The target is the chaperone modulator CbpM from Micromonosporaceae.

Target sequence: MPYTLVRSAKTARLSLDAFAADADVHPELLRRLVNLGLIDPYVDSAGQFWFSPTQLSTLARARRLHDGLGLNYAAVGIVLDLLARIDELEAAVRSGRRPARRSPPWT

Starting minibinder sequence: SALDELFDLLSRLVYLPDELAELLAQAVEVTTNPKIKRAFKAMLEAFREGGEINVSRDADGAVVLRVKIGGKPREVLRYSEGDAN

This is the structural model for those sequences.
Amino acid sequence: MPYTLVRSAKTARLSLDAFAADADVHPELLRRLVNLGLIDPYVDSAGQFWFSPTQLSTLARARRLHDGLGLNYAAVGIVLDLLARIDELEAAVRSGRRPARRSPPWT
Amino acid sequence: SALDELFDLLSRLVYLPDELAELLAQAVEVTTNPKIKRAFKAMLEAFREGGEINVSRDADGAVVLRVKIGGKPREVLRYSEGDAN
């Protein structure tokens, strides 16, 4: 690596059971959230799931939306995907790859 | 809190890029909470019709969504502490 670059400490090192325990959720719920695409683990060559500790905040947000607003998890997944894609498009605007979106008239 | 999460969510969706309208339509289709479903549907209508969207909090902390499409704003959602359970 050029110039002493340091690997991120945020590698996906938690097993499914360890991540579920840290998040205080049943492993079956976690598997469902992975299937819905709400949490995206690293999948190793053996097909085993590995989670980053930073994904705990994503899970906590999903639970707050589900429990607090009565949103079903399929809807939560799409909503979180929407927010992530908005972030991507906003980043593209800042880099000059896209035109800026116009502001609403009265906000 | 749940109201803070809803406020943040709706505030981020006020500026929905055109290419994400179909993804919001999917959220409308899968959402089972009728108040939130109506809110998403109204926002999608505004995006498609060139309307305006306002998200605010009232004096009691309720999240209020208003939509204006060619006329006076109409209140589409008022989500209070009682609704957050």

All structures and binding effects described here are computed predictions; none has been measured.

## Variant 1: positions 8, 14 and 53

Predicted affinity following the binder changes Asp8→Ser, Val14→Lys and Ile53→Val turns out far lower. The original residues only graze target Arg61, Thr107 and Trp106, respectively, and their replacements make no lasting contact. Elsewhere, binder Glu5 loses its salt bridge to target Arg61, while binder Arg12 gains one to target Glu90. These differences do not readily explain so large a drop. The starting design remains the incumbent, the design to beat.

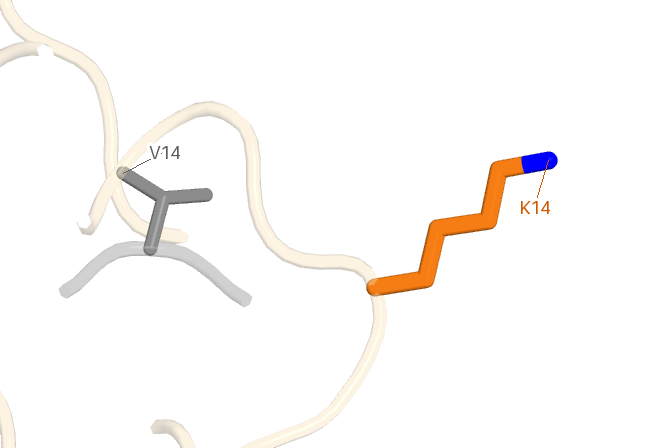
Val14→Lys, with the old binder laid onto the new pose; close-ups show old side chains in gray, new ones in orange and target residues in blue, though none is near enough here. Dashes in these pictures mark polar contacts in a single prediction; the discussion ignores those that don't recur across predictions.

## Variant 2: positions 16, 20 and 54

With Leu16→Asp, Leu20→Trp and Asn54→Leu, the variant is predicted to bind far more weakly than the incumbent. It cannot be placed reliably on the target, so only the old contacts offer clues. Binder Leu20, in helix 2, nestles against target Arg85, Ile86 and Leu89, with binder Leu16 at the edge of this largely nonpolar patch. Tryptophan may be too bulky there, and aspartate costly to strip of water.

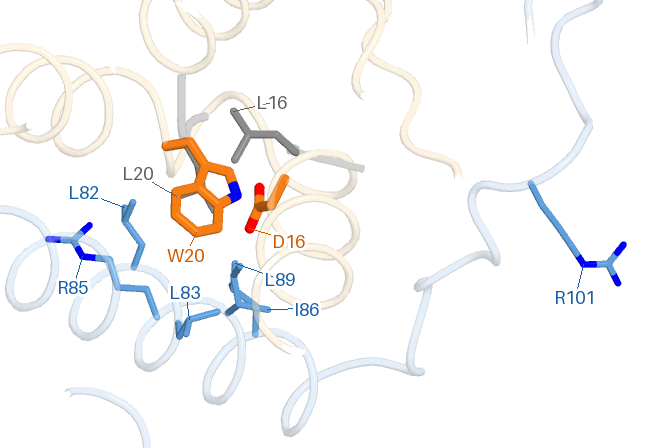
Leu20→Trp and Leu16→Asp, with target Leu82, Arg85, Ile86, Leu89 and Arg101.

## Variant 3: positions 18, 52 and 68

After Asp18→Asn, Glu52→Met and Lys68→Tyr, engagement with the target is expected to remain about steady. Binder positions 18 and 68 make no persistent contact before or after. In strand 1, Met52 rests against target Pro105, whereas the glutamate lies against target Trp106. This looks like an even trade, and the changes are not kept.

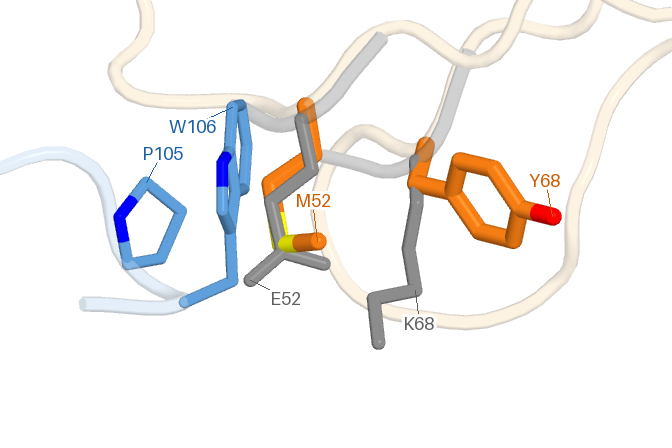
Glu52→Met and Lys68→Tyr, with target Pro105 and Trp106.

## Variant 4: positions 30, 52 and 68

The combination Val30→Ala, Glu52→Leu and Lys68→Arg is worth a look, because it severely impairs predicted binding. Binder Val30, at the end of helix 2, fits against target Ala74, Ala75 and Ile78. Alanine preserves the backbone hydrogen bond to target Asn72 but reaches only Ala75 within that patch. The lost packing is a plausible cause, and contacts of binder Leu52 and Arg68 with target Trp106 do not rescue the variant.

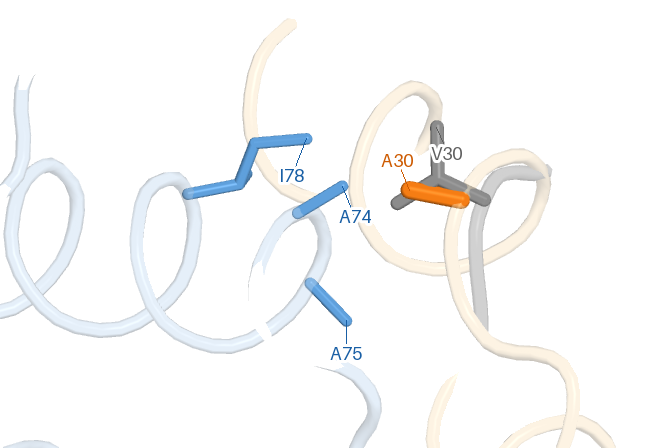
Val30→Ala, with target Ala74, Ala75 and Ile78.

## Variant 5: positions 16, 22 and 82

Leu16→Tyr, Glu22→Asp and Gly82→Asp, applied together, yield a design predicted to bind more tightly. From the loop after binder helix 1, Leu16 only brushes the target, whereas Tyr16 lies against target Leu89 and Glu90. The pose shifts, bringing binder Glu5 against target Arg61 and Leu65, and binder Leu9 against target Leu82.

Binder positions 22 and 82 have no stable contact, so the longer reach of the aromatic ring is the likeliest explanation, although it is not tested alone. This variant becomes the incumbent, with all three changes carried forward.

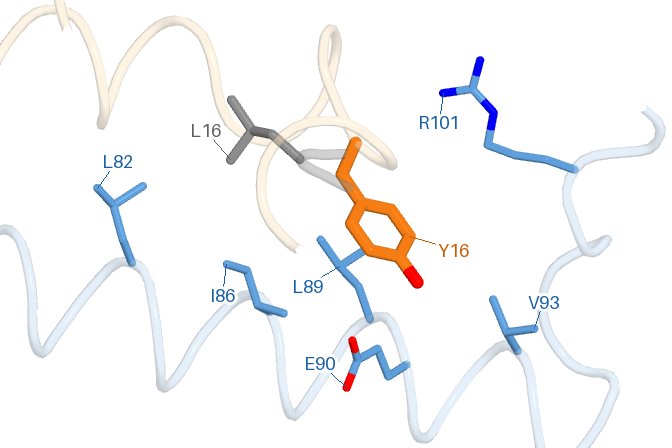
Leu16→Tyr, with target Leu82, Ile86, Leu89, Glu90, Val93 and Arg101.

## Variant 6: positions 2, 6 and 52

Computed affinity following Ala2→Arg, Leu6→Gln and Glu52→Ile turns out much lower, and no dependable binding arrangement emerges. In the incumbent, Ala2 sits against target Gly68 and Leu69, and binder Leu6 shares that leucine. A long charged side chain and a polar amide probably suit this close nonpolar fit poorly, though their effects cannot be separated from the third change.

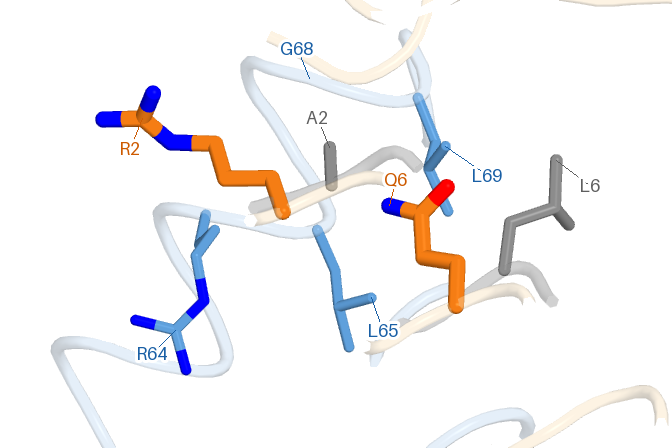
Ala2→Arg and Leu6→Gln, laid onto the earlier design's pose, with target Arg64, Leu65, Gly68 and Leu69.

## Variant 7: positions 6, 23 and 26

Set against the incumbent, the Leu6→Val, Leu23→Asp and Gln26→Leu variant is modelled as the weaker binder. Binder Leu23 spans target Ile78, Asp81 and Leu82, of which aspartate retains only Leu82. Its negative charge may also repel target Asp81. Binder Val6 and Leu26 keep their predecessors' partners, target Leu69 and Ile78, so suspicion falls mainly on position 23, although some packing elsewhere also disappears.

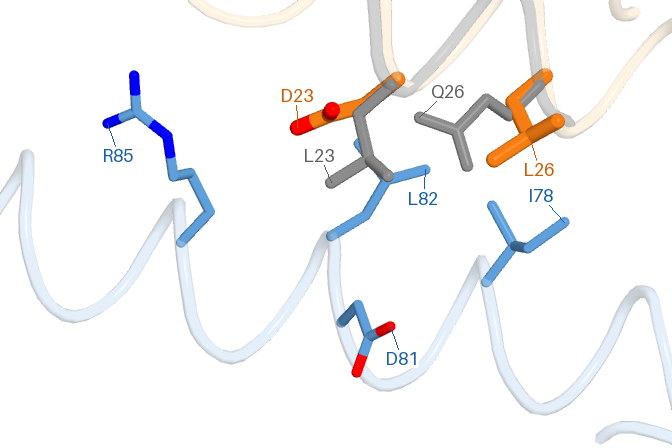
Leu23→Asp and Gln26→Leu, with target Ile78, Asp81, Leu82 and Arg85.

## Variant 8: positions 21, 26 and 79

With Ala21→Met, Gln26→Lys and Tyr79→Phe, predicted engagement holds roughly steady. Binder Tyr79, in strand 3, both leans on target Leu69 and hydrogen-bonds to its backbone. Phenylalanine lacks the hydroxyl and keeps only the packing, which suggests that the hydrogen bond is dispensable here. Binder position 26 still meets target Ile78, and binder position 21 stays out of the interface. The incumbent is retained.

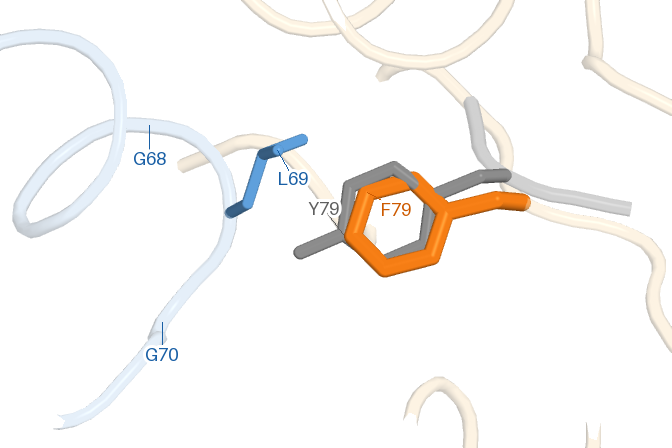
Tyr79→Phe, with target Gly68, Leu69 and Gly70.

## Variant 9: positions 13, 16 and 23

Leu13→Val, Tyr16→Trp and Leu23→Phe deserve attention, because together they greatly impair modelled binding. Binder Trp16 fails to hold the tyrosine's contacts with target Leu89 and Glu90. Binder Phe23 leaves target Asp81 and Leu82 for Ala75 and Val79, while binder Val13 meets target Leu82 instead of Ile86. All the new side chains are hydrophobic, so this surface appears to select for shape as well as nonpolar character.

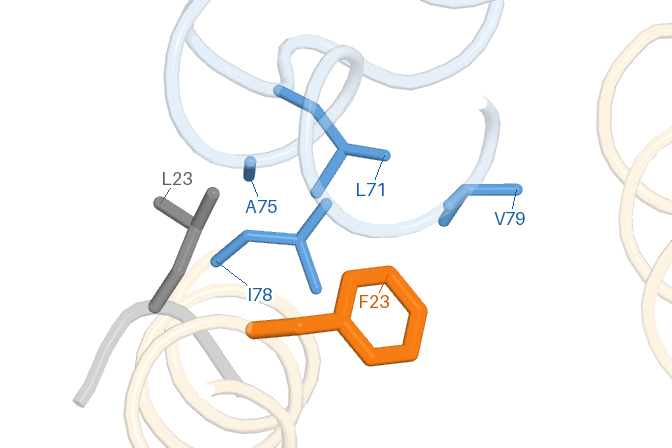
Leu23→Phe, with the old binder laid onto the new pose, beside target Leu71, Ala75, Ile78 and Val79.

## Variant 10: positions 2, 13 and 30

Applying Ala2→Glu, Leu13→Tyr and Val30→Arg yields a much looser predicted binder, whose position on the target is uncertain. Each change replaces a nonpolar contact residue: binder Ala2 at target Gly68 and Leu69, binder Leu13 at target Ile86, and binder Val30 at target Ala74, Ala75 and Ile78. Added bulk or charge could disrupt any of these sites.

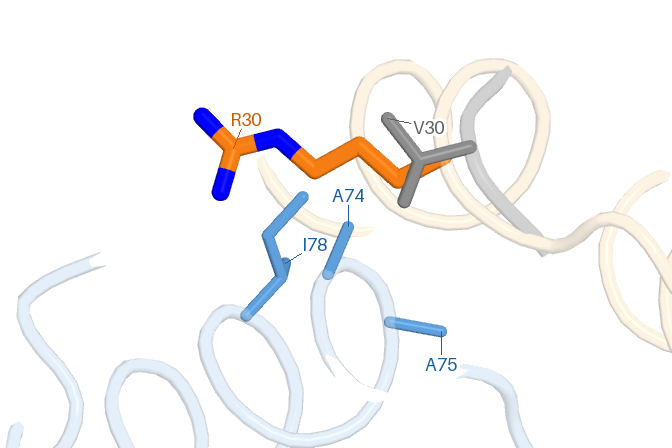
Val30→Arg, laid onto the earlier design's pose, with target Ala74, Ala75 and Ile78.

## Variant 11: positions 26, 63 and 65

Predicted affinity following Gln26→Lys, Val63→Ile and Leu65→Met turns out higher. Binder Lys26 only skims target Ile78, where glutamine made fuller contact, and the other changes, in strand 2, make no stable contact. The gains lie elsewhere: binder Ala2 reaches target Leu65, binder Thr31 meets target Ala75, and binder Asn33 hydrogen-bonds to the backbone of target Gly70. Meanwhile, binder Glu5 loses its bridge to target Arg64, and binder Phe40 eases away from target Val79.

Since Lys26 also appears in the neutral variant 8, the strand changes may help by adjusting how the binder's fold sits. All three changes enter the new incumbent.

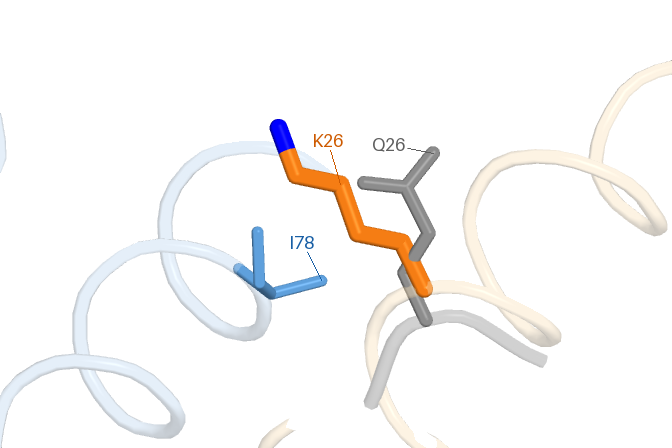
Gln26→Lys, with target Ile78.

## Variant 12: positions 19, 26 and 53

The Glu19→Tyr, Lys26→Met and Ile53→Arg variant is expected to bind less tightly than the incumbent. Binder Glu19 forms salt bridges with target Arg98 and Arg101, whereas uncharged tyrosine keeps only the contact with target Leu89. Binder Asp18 also loses its bridge to target Arg101, and binder Glu52 leaves target Pro105 and Trp106. A poorer hold on the target's arginine-rich tail probably outweighs gains such as binder Met26 settling against target Ile78.

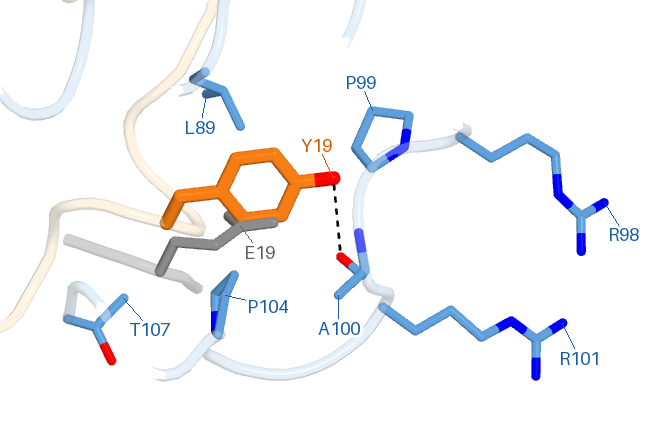
Glu19→Tyr, with target residues including Leu89, Arg98 and Arg101.

## Variant 13: positions 3, 5 and 53

After Leu3→Ile, Glu5→Asp and Ile53→Leu, engagement with the target is predicted to fade. Binder Asp5 still touches target Leu65 but lacks the glutamate's salt bridge to target Arg61, plausibly because it is one methylene shorter. Binder positions 3 and 53 remain marginal contacts, while binder Ala2 and Tyr79 lose packing with target Leu65 and Leu69, respectively. Even conservative changes can unsettle a modelled interface.

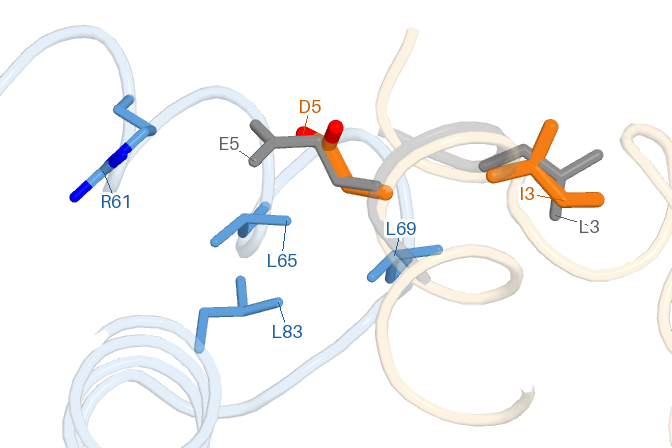
Glu5→Asp and Leu3→Ile, with target Arg61, Leu65, Leu69 and Leu83.

## Variant 14: positions 2, 5 and 30

The set Ala2→Phe, Glu5→Asp and Val30→Leu is instructive, because it sharply reduces computed binding. Binder Phe2 trades target Leu65 for Arg64, and binder Asp5 pairs with that arginine instead of target Arg61. Binder Leu30 lacks the backbone hydrogen bond to target Asn72. Although binder Thr32 gains backbone hydrogen bonds, binder Leu6, Leu9 and Leu23 all lose packing, suggesting that the larger side chains lever the helices out of place.

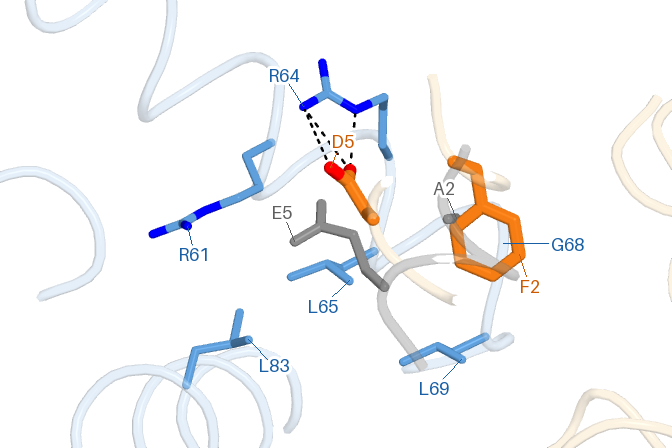
Ala2→Phe and Glu5→Asp, with target Arg61, Arg64, Leu65, Gly68 and Leu69.

## Variant 15: positions 13, 53 and 84

Leu13→Arg, Ile53→Lys and Ala84→Tyr, applied to the incumbent, yield a design modelled to bind far more loosely. Binder Arg13 gives up the leucine's contact with target Ile86 and only grazes target Glu90. Binder Tyr84 meets target Gly68 instead of Leu69, and binder Lys53 has no lasting hold on the tail. Charge within the nonpolar face of helix 1 is a reasonable suspect, but any of the changes may contribute.

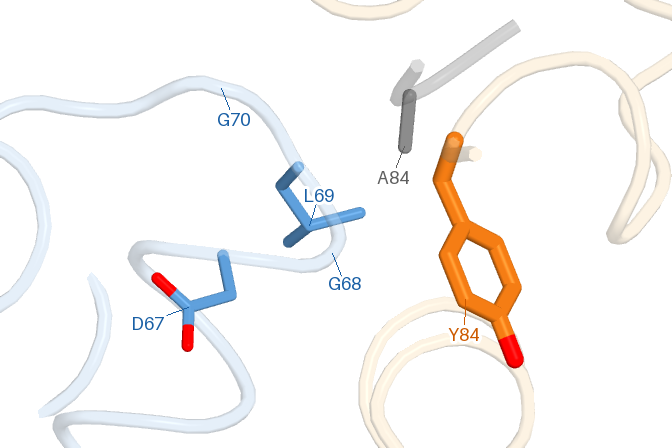
Ala84→Tyr, with target Asp67, Gly68, Leu69 and Gly70.

## Variant 16: positions 5, 12 and 84

Modelled affinity following Glu5→Pro, Arg12→Asn and Ala84→Ser turns out far lower, with no trustworthy structure for the complex. Binder Arg12 lies along target Ile86 and forms salt bridges with target Asp87 and Glu90, a role that short, neutral asparagine is unlikely to fill. Proline removes the charge facing target Arg61 and may distort helix 1, while serine adds polarity beside target Leu69.

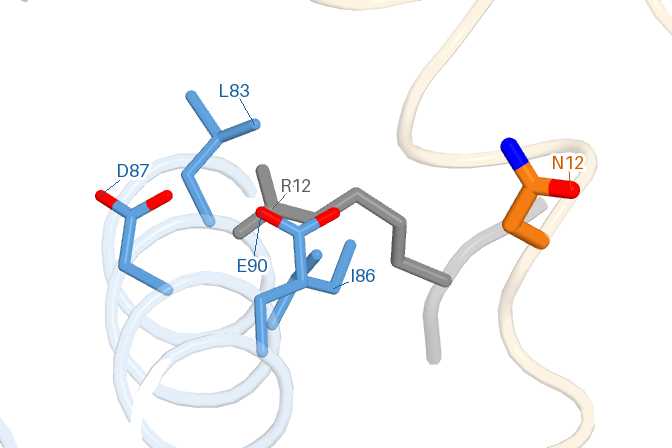
Arg12→Asn, with target Leu83, Ile86, Asp87 and Glu90.

## Variant 17: positions 12, 33 and 79

Compared with the incumbent, the Arg12→Asn, Asn33→Arg and Tyr79→Ile variant is predicted to bind much more weakly. Again no reliable placement is found, and again binder Arg12 is missing, though it is never changed alone. Binder Asn33 hydrogen-bonds to the backbone of target Leu69 and Gly70, a close fit that arginine may overshoot. Isoleucine may also be a poor substitute for the aromatic ring against target Leu69.

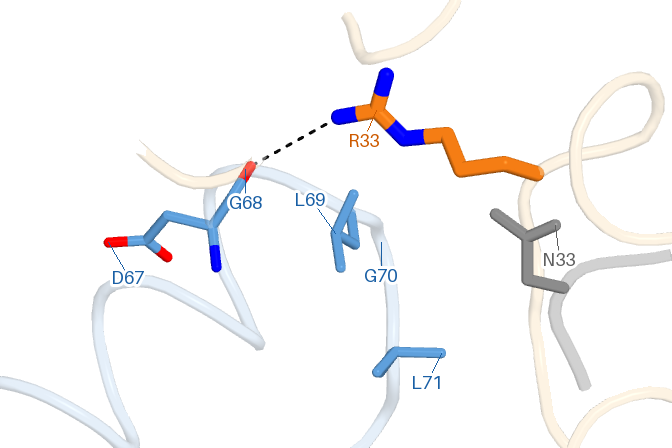
Asn33→Arg, with target Asp67, Gly68, Leu69, Gly70 and Leu71.

## Variant 18: positions 2, 5 and 40

With Ala2→Pro, Glu5→Gln and Phe40→Tyr, expected engagement falls steeply, and the complex is too uncertain to reveal new contacts. Glutamine has the length of glutamate but cannot form its salt bridge to target Arg61. Proline may disturb the fit of helix 1 against target Leu65, Gly68 and Leu69. Binder Phe40, in helix 3, scarcely reaches target Val79, so an added hydroxyl might act through the binder's own packing.

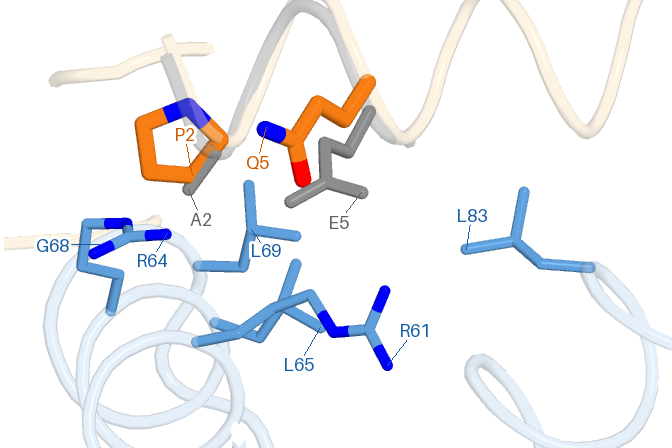
Ala2→Pro and Glu5→Gln, with target Arg61, Arg64, Leu65, Gly68 and Leu69.

## Variant 19: positions 16, 20 and 79

Tyr16→Leu, Leu20→Asn and Tyr79→Phe merit a look, because together they strongly impair predicted binding. Binder Leu20 spans target Leu82, Arg85, Ile86 and Leu89, of which polar asparagine retains only Arg85. Binder Leu16 leaves target Leu89 and Glu90 for Leu82 and Ile86, adding a backbone hydrogen bond to target Arg101. Since variant 8 tolerates Phe79, positions 16 and 20 are the likelier sources of the loss.

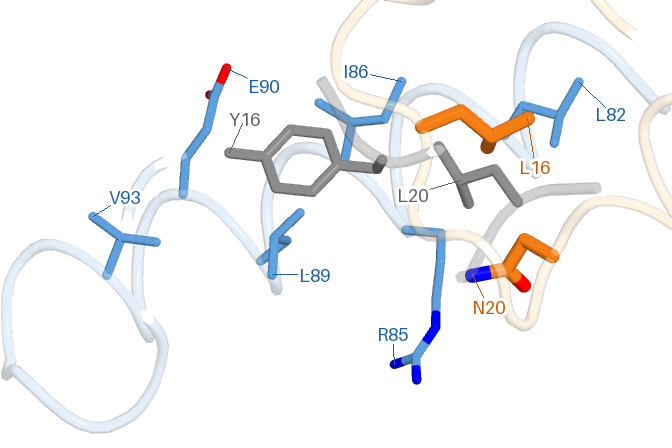
Tyr16→Leu and Leu20→Asn, with target Leu82, Arg85, Ile86, Leu89, Glu90 and Val93.

## What the target asks of a binder

The best design overall is variant 11, which has a confidently modelled interface and is predicted to bind far better than the starting design. It carries Leu16→Tyr, Glu22→Asp, Gln26→Lys, Val63→Ile, Leu65→Met and Gly82→Asp.

Final sequence: SALDELFDLLSRLVYYPDELADLLAKAVEVTTNPKIKRAFKAMLEAFREGGEINVSRDADGAIVMRVKIGGKPREVLRYSEDDAN

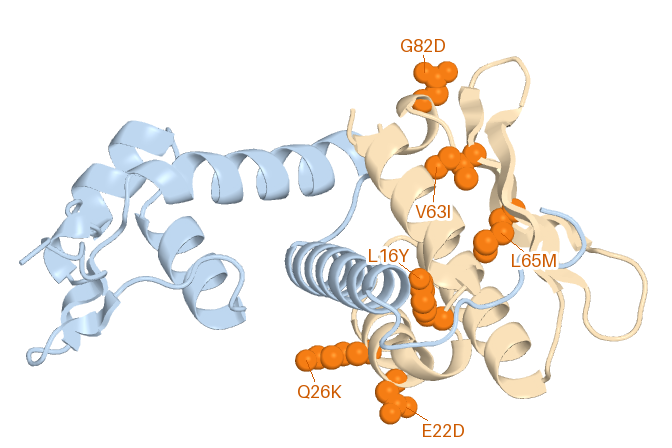
The final complex, with the target in pale blue, the binder in pale orange and side chains that differ from the start as orange spheres.

The predictions favor a face of medium-sized aliphatic side chains along the target helix from Ala74 to Leu89, supplied by binder Leu9, Leu13, Leu20, Leu23 and Val30. Tyrosine at binder position 16 extends this face to target Glu90. Around it, they favor complementary charges with enough reach: binder Glu5 for target Arg61, binder Arg12 for target Asp87 and Glu90, and binder Asp18 and Glu19 for the arginines of the target's tail.

Near target Leu69, the preferred binder residues are small at positions 2 and 84, leucine at 6 and aromatic at 79. Binder Val30, Thr32 and Asn33 supply hydrogen bonds to the target stretch from Leu69 to Asn72.

The predictions disfavor charge, polarity or extra bulk within the aliphatic face, a smaller residue at binder position 30, and shortened or neutralized salt-bridge partners. Every variant that replaces binder Ile53 also fares worse, despite that residue's faint contacts. Because the changes always come in groups, each preference is an inference that a single change would be needed to test.